User: An arginine in a loop of this glutaredoxin from Actinomycetes is touched by both chains of my antibody Fv design. What does the interface look like?

Target: MGEIVLYGADWCGDCRRAKAWLREHEVPFTEVDVEHDDAARDRAVEIAGGRRNIPVIVLPDGQVLVEPTNVQLAAAVNG

Starting design: VH: EVQLQQSGPELVKPGASVKISCKASGYTFTKYTMNWVKQSPEKSLEWIGEMIPSTGFTTYNQNFKAKATLTVDQSSSTAYMQLKSLTSEDSAVYYCARTPLSISPKGNLAMDVWGTGTTVTVSS VL: DIQMTQSPASLSASVGATVTITCRTSENIRDYLAWYQQRQGKSPQLLVYAADNLADGVPSRFSGSGSGTQYSLKINSLQSEDVARYYCQHSYNTPYTFGGGTQLEIK

Predicted starting complex, target first:
């Protein structure tokens, strides 16, 4: 599946902001909860190169964004 | 009681290798990463790297990537750091330190428990 | 790598005084900052995490503050047991880096 994957948590403001941007621009994504799933959490940390910042967003081409701004997210999605 | 007990002091010759252990107790080993930190008079504190115990995934400070190898034995809740090709610059106290893996609103990404320290002295 | 500039390098103050140690970072670390205390001959101990959260068991005379690129550790009502070296550290991205430390003495 060529969808964006977003690793995040419900309480995370940056996660909500990124998801809102993706929905507004009709960009499909799959959300993965890292708060209640230890395996998913460890996977997100590994994908992020050791960082525990959220959201961790993986684009279909394998590009990884960690705690991106909407400007950074737009650049990655549109570029 | 949460404890990180490190192996004892090492006196080694230049060019040798040493393997330092850090045995964890009193907590769920896989809920925390394990960090290693070098303390020397010249450079104070330097982060060497960090490992996720459940997967073995390791992130290294590039300055230590050729020097240090981090491993873990989950069954004994013990982390290891091997230092190779030792020189006088490697003489220091080395600490292991854990950091929570859980992601929470308070974001405690600090090294909340430190090991007892292992002094490595590289002879001339 | 994020540079951590800690000041002062040393300071001396009387019991009962209030002291402040600062840590300036080369880029915004979004409050991913910790403070550690290291007494002579001992391992470091966590004082503050996430810029302003006091670790369990740490006396309330310690407090952290700051945001962005500038952070402070404040010690009110200084006590003789506070003689130690203090370090800031960021965990925003890798590598994690530490400040150069501040040696606190009682005069």
């Amino acid at each position: 599946m060529g969808e964006i994957v977003l690793y995040g948590a419900d309480w995370c403001g940056d996660c909500r902001r990124a998801k809102a941007w993706l929905r507004e621009h009709e960009v499909p994504f799959t959300e993965v909860d890292v708060e209640h799933d230890d395996a998913a959490r460890d996977r997100a940390v590994e994908i992020a190169g050791g960082r525990r910042n959220i959201p961790v967003i993986v684009l279909p081409d394998g590009q990884v964004l960690v705690e991106p701004t909407n400007v950074q997210l737009a650049a990655a999605v549109n570029g | 009681e949460v404890q990180l007990q490190q192996s004892g002091p090492e006196l080694v010759k230049p060019g040798a290798s040493v393997k330092i252990s850090c045995k964890a107790s009193g907590y769920t080993f896989t809920k925390y990463t394990m960090n290693w930190v070098k303390q020397s008079p010249e450079k104070s504190l330097e982060w060497i790297g960090e490992m996720i115990p459940s997967t073995g995934f390791t992130t290294y400070n590039q300055n230590f990537k050729a020097k240090a190898t981090l491993t873990v034995d989950q069954s004994s809740s013990t982390a290891y750091m091997q230092l190779k090709s030792l020189t006088s610059e490697d003489s220091a106290v080395y600490y292991c330190a854990r950091t929570p893996l859980s992601i929470s609103p308070k974001g405690n990404l600090a090294m909340d428990v430190w090991g007892t320290g292992t002094t490595v002295t590289v002879s001339s | 790598d994020i540079q951590m500039t800690q000041s002062p390098a040393s300071l001396s103050a009387s019991v009962g005084a209030t002291v402040t140690i600062t840590c300036r970072t080369s880029e915004n670390i979004r409050d991913y900052l910790a403070w550690y205390q290291q007494r002579q001959g001992k391992s470091p101990q966590l004082l503050v995490y996430a810029a302003d959260n006091l670790a369990d068991g740490v006396p309330s005379r310690f407090s952290g503050s700051g945001s962005g690129t500038q952070y402070s550790l404040k010690i009110n009502s200084l006590q003789s047991e506070d003689v130690a070296r203090y370090y800031c550290q960021h965990s925003y991205n890798t590598p994690y880096t530490f400040g150069g430390g501040t040696q606190l003495e009682i005069k």

Advisor: All structures and binding changes here come from computational predictions for each variant, not from measurements. Numbering is sequential along each chain; antibody residues are marked VH or VL, and the rest belong to the target.

That arginine, R52, forms a salt bridge with VH E50 and hydrogen bonds with VH P100 and VL Y96. VH I103 rests against W11, V34, R41 and I54, while VL reaches D14, R51, N53 and E67. This design is the baseline until a variant improves on it.

User: What happens with VH T99→L, VL Y92→F and VL Y96→V?

Advisor: Predicted binding is weaker. Valine has no hydroxyl to keep the hydrogen bond from VL Y96 to R52, and VL F92 retains the backbone bond to R51 but loses the one to N53. New bonds to R52 from VH L99 and VH T33 apparently do not compensate.

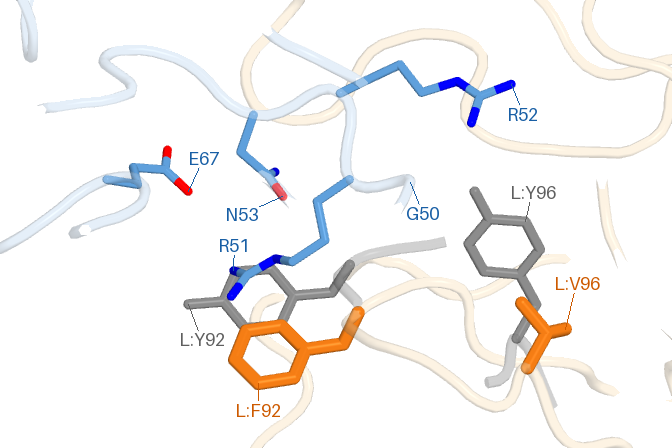
VL Y92→F and VL Y96→V near R51, R52 and N53, with old side chains gray, new ones orange and target residues blue. Only one of the repeated predictions is pictured each time, with dashes for its possible hydrogen bonds; the discussion ignores those that don't recur across predictions.

User: And VL N93→G?

Advisor: This variant is predicted to bind more weakly. Glycine removes the side chain that lies against R51, and neighboring VL Y92 loses its backbone bond to that arginine, perhaps because the loop becomes more flexible.

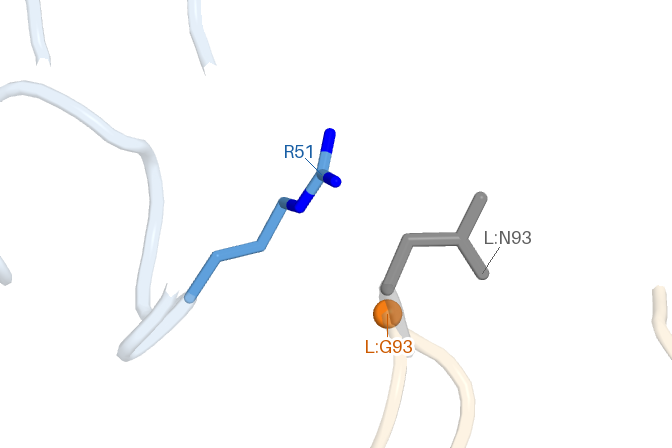
VL N93→G beside R51.

User: How about VH T99→Y with VH P100→Q?

Advisor: Modelled binding weakens. Both original residues touch R52, the proline through a backbone hydrogen bond. Larger side chains might crowd it, but the variant cannot be placed reliably, so its contacts are unknown.

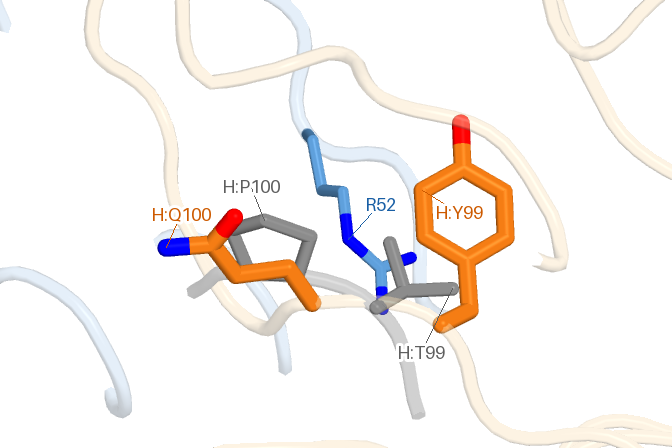
VH T99→Y and VH P100→Q beside R52.

User: What do VL Y32→H and VL Y92→E do?

Advisor: They give weaker predicted binding. The hydrogen bond from VL Y32 to E67 disappears, as do the backbone bonds from VL Y92 to R51 and N53. Glutamate could in principle pair with R51, but here it only grazes it.

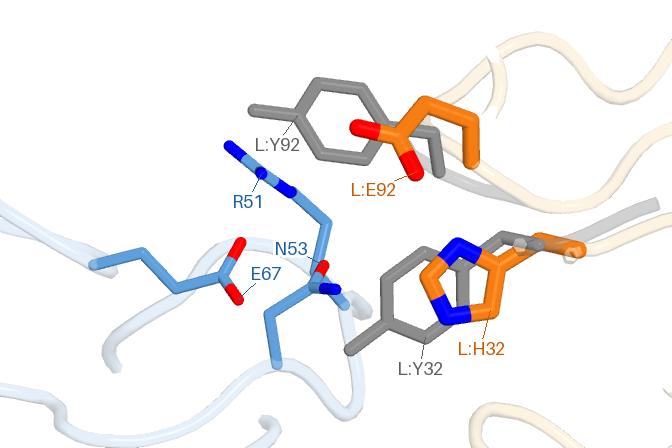
VL Y32→H and VL Y92→E with R51, N53 and E67.

User: And VH S104→A plus VL Y92→L?

Advisor: Predicted binding is far weaker, with no dependable arrangement of the complex. In the baseline, VH S104 only brushes W11, whereas VL Y92 bonds to R51 and N53. That makes the tyrosine the likelier loss, although the edits are not tested separately.

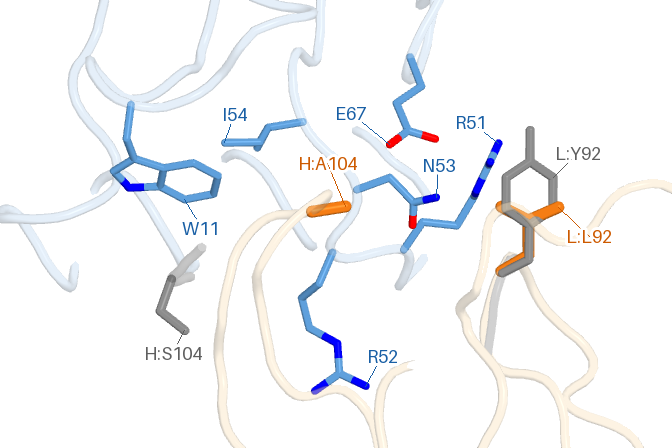
VL Y92→L and VH S104→A, overlaid on the baseline pose, near W11, R51 and N53.

User: What about VH F57→T with VH P100→W?

Advisor: Binding is expected to be far weaker. One edit removes a ring lying against E46 and G49; the other swaps a rigid proline for a bulky group beside R52. The modelled complex is too uncertain to show which matters more.

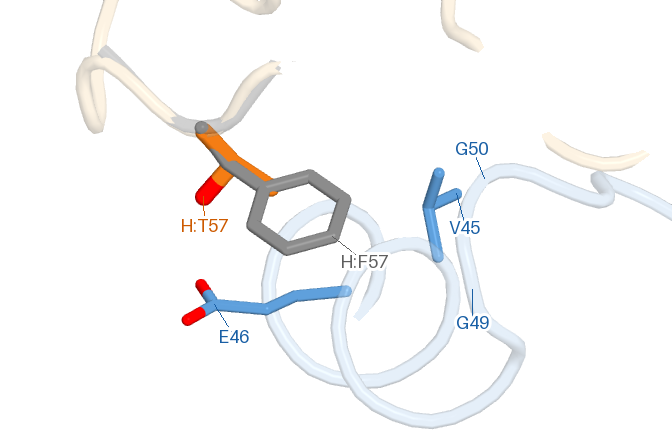
VH F57→T, overlaid on the baseline pose, near E46 and G49.

User: How do VH S54→N and VH T59→N fare?

Advisor: Far weaker binding is predicted. VH S54 hydrogen-bonds to D42, and VH T59 skims G49 and G50. Asparagine may be too long for these spots, but there is no trustworthy structure to check.

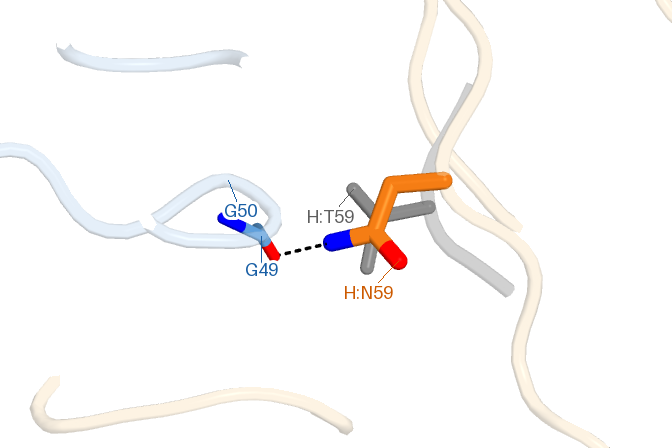
VH T59→N beside G49 and G50.

User: And VH E50→Y with VL R30→Y?

Advisor: Predicted binding is much weaker, and the binder's position is unresolved. Neutral tyrosines cannot reproduce the salt bridges from VH E50 to R52 or from VL R30 to D14 and E67, which suggests that at least one of these charges matters.

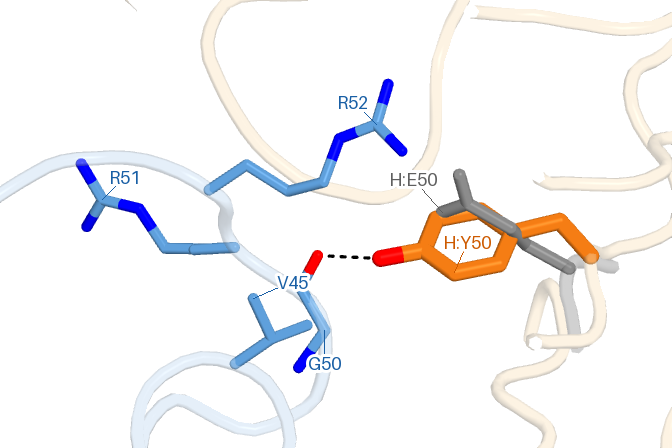
VH E50→Y near V45, G50, R51 and R52.

User: What does VH S102→H do?

Advisor: Predicted binding is about the same, so the edit is not kept. Serine makes only glancing contact with R41, and histidine does likewise with E35 and R41. There seems to be room for a ring, but little for it to grip.

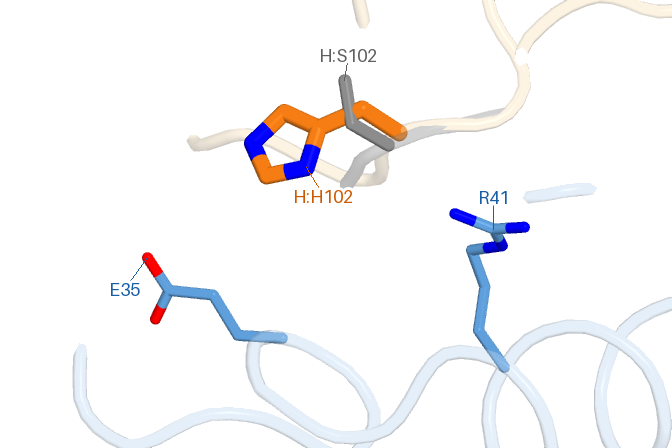
VH S102→H near E35 and R41.

User: What about VH F57→H?

Advisor: This edit alone makes predicted binding far weaker, leaving no reliable picture of the complex. Histidine is smaller and more polar than phenylalanine. Together with the threonine variant, this suggests that the surface at E46 and G49 prefers a broad, nonpolar ring.

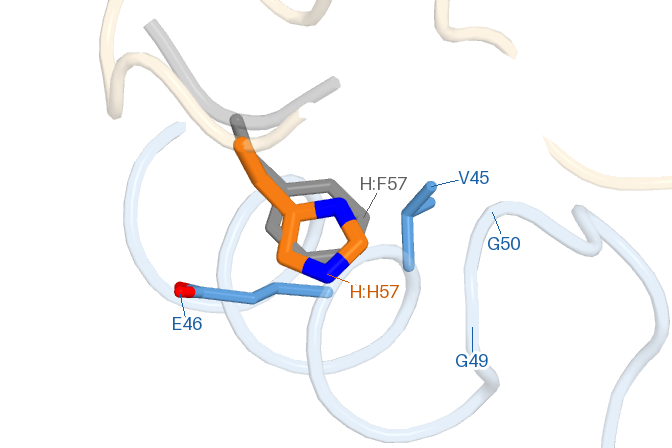
VH F57→H near V45, E46, G49 and G50.

User: And VL Y32→Q?

Advisor: Binding comes out weaker in the prediction. Tyrosine leans on N53 and hydrogen-bonds to E67; glutamine scarcely reaches N53 and loses the bond. Like histidine earlier, it seems unable to do both jobs.

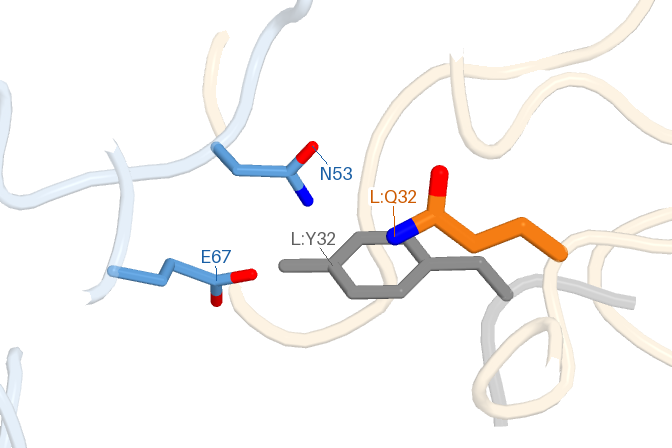
VL Y32→Q with N53 and E67.

User: How does VL N93→V fare?

Advisor: Its predicted binding is weaker. Valine still lies against R51, while a hydrogen bond to N53 is lost from VL Y92 and gained by VL Y32. VH K31 also nears the similarly charged R41. These shifts do not clearly explain the result.

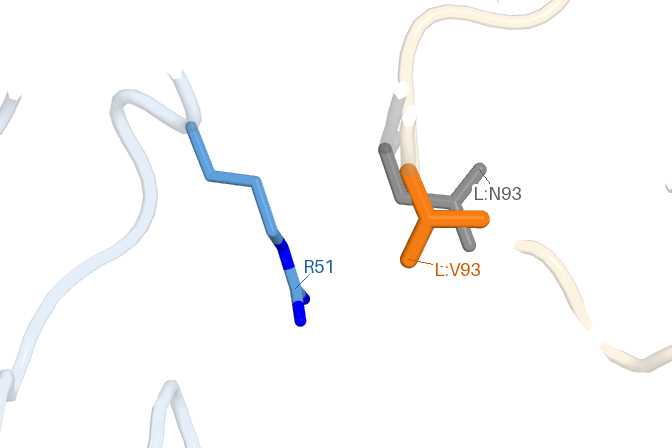
VL N93→V beside R51.

User: What about VH T55→S with VL T94→V?

Advisor: Predicted binding is stronger, and this variant becomes the baseline. VH S55 hydrogen-bonds to E46, which threonine hardly contacts; losing the methyl group may free the hydroxyl to turn. VL V94 touches G49 to R51 only lightly, but VH T59 now settles against G50 and VL N93 bonds to R51. Either edit could be responsible.

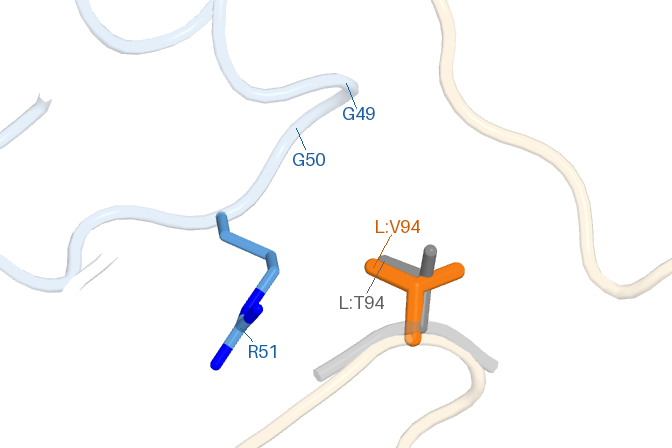
VL T94→V near G49, G50 and R51.

User: And VH K31→S plus VH L109→Q?

Advisor: Predicted binding is essentially unchanged, and the baseline stays. Serine gives up the salt bridge to D38, while glutamine lies against R52 as leucine does. That bridge may be dispensable, unless the two edits offset each other.

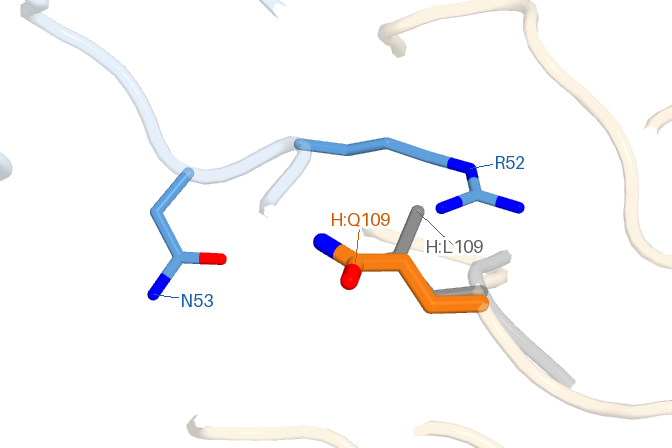
VH L109→Q beside R52 and N53.

User: What does VH I52→L do?

Advisor: It strengthens predicted binding and joins the baseline. Isoleucine contacts V45, whereas leucine reaches both V45 and D42. The two are the same size, so branching farther from the backbone probably fits this helix better. Elsewhere, VL Y32 gains packing against E67.

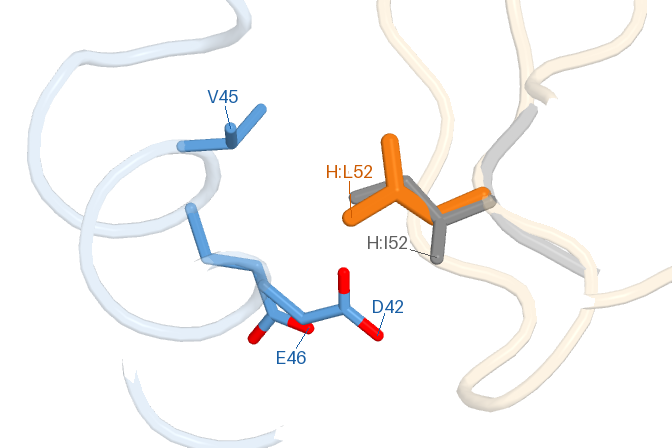
VH I52→L near D42, V45 and E46.

User: How about VH I103→F, VH L109→Y and VL Y96→R?

Advisor: Together they give stronger predicted binding, and all are kept. In the baseline, VH I103 contacts V34, R41 and I54; phenylalanine's wider ring adds W11, V45 and R52. VH Y109 presses against R52, which the leucine by now only brushes. However, VL R96 puts a positive charge near R52, and VL Y32 loses its bond to E67. The added aromatic packing plausibly outweighs these costs, but no edit is isolated.

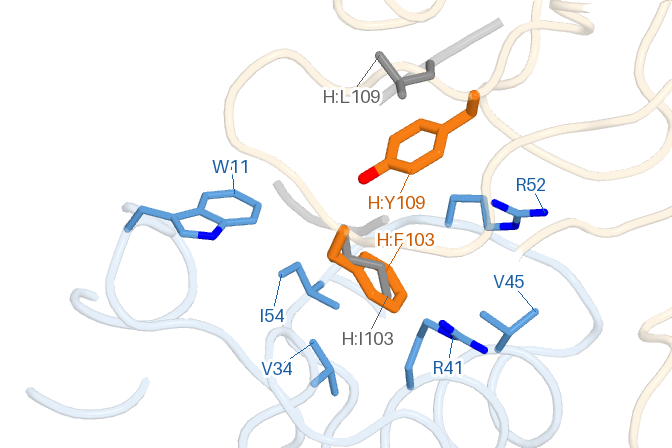
VH I103→F and VH L109→Y among W11, V34, R41, V45, R52 and I54.

User: Which design is best overall?

Advisor: That last variant, with far stronger predicted binding than the start. It carries VH I52→L, VH T55→S, VH I103→F, VH L109→Y, VL T94→V and VL Y96→R.

Final design: VH: EVQLQQSGPELVKPGASVKISCKASGYTFTKYTMNWVKQSPEKSLEWIGEMLPSSGFTTYNQNFKAKATLTVDQSSSTAYMQLKSLTSEDSAVYYCARTPLSFSPKGNYAMDVWGTGTTVTVSS VL: DIQMTQSPASLSASVGATVTITCRTSENIRDYLAWYQQRQGKSPQLLVYAADNLADGVPSRFSGSGSGTQYSLKINSLQSEDVARYYCQHSYNVPRTFGGGTQLEIK

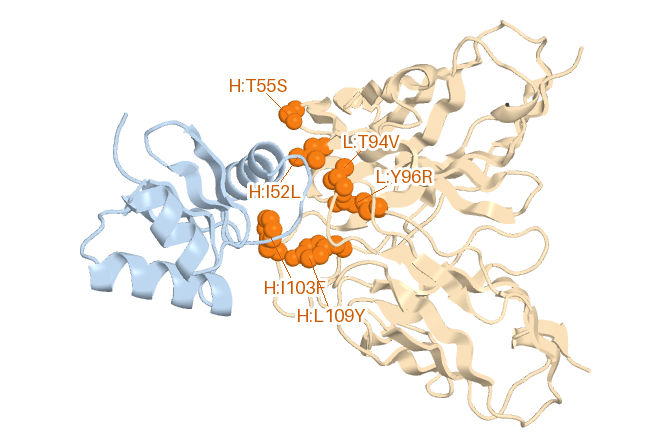
The final complex, with the target pale blue, the binder pale orange and side chains that differ from the start as orange spheres.

User: So what does this target want from a binder?

Advisor: The predictions favor surrounding R52 with the acid of VH E50, the backbone of VH P100 and the ring of VH Y109, while aromatic VH F103 covers the patch around W11, V34 and I54. Along D42 to G49, they favor nonpolar VH L52 and VH F57 beside the small hydroxyl side chains of VH S54 and VH S55. On the other chain, they favor positive VL R30 facing E67, tyrosines VL Y32 and VL Y92, and polar VL N93 against R51.

They argue against polar replacements for VH F57, glycine or valine for VL N93, and shorter side chains for VL Y32. Less certainly, since the evidence comes from combined edits, they also disfavor adding bulk at VH T99 or VH P100 and removing the charges of VH E50 and VL R30.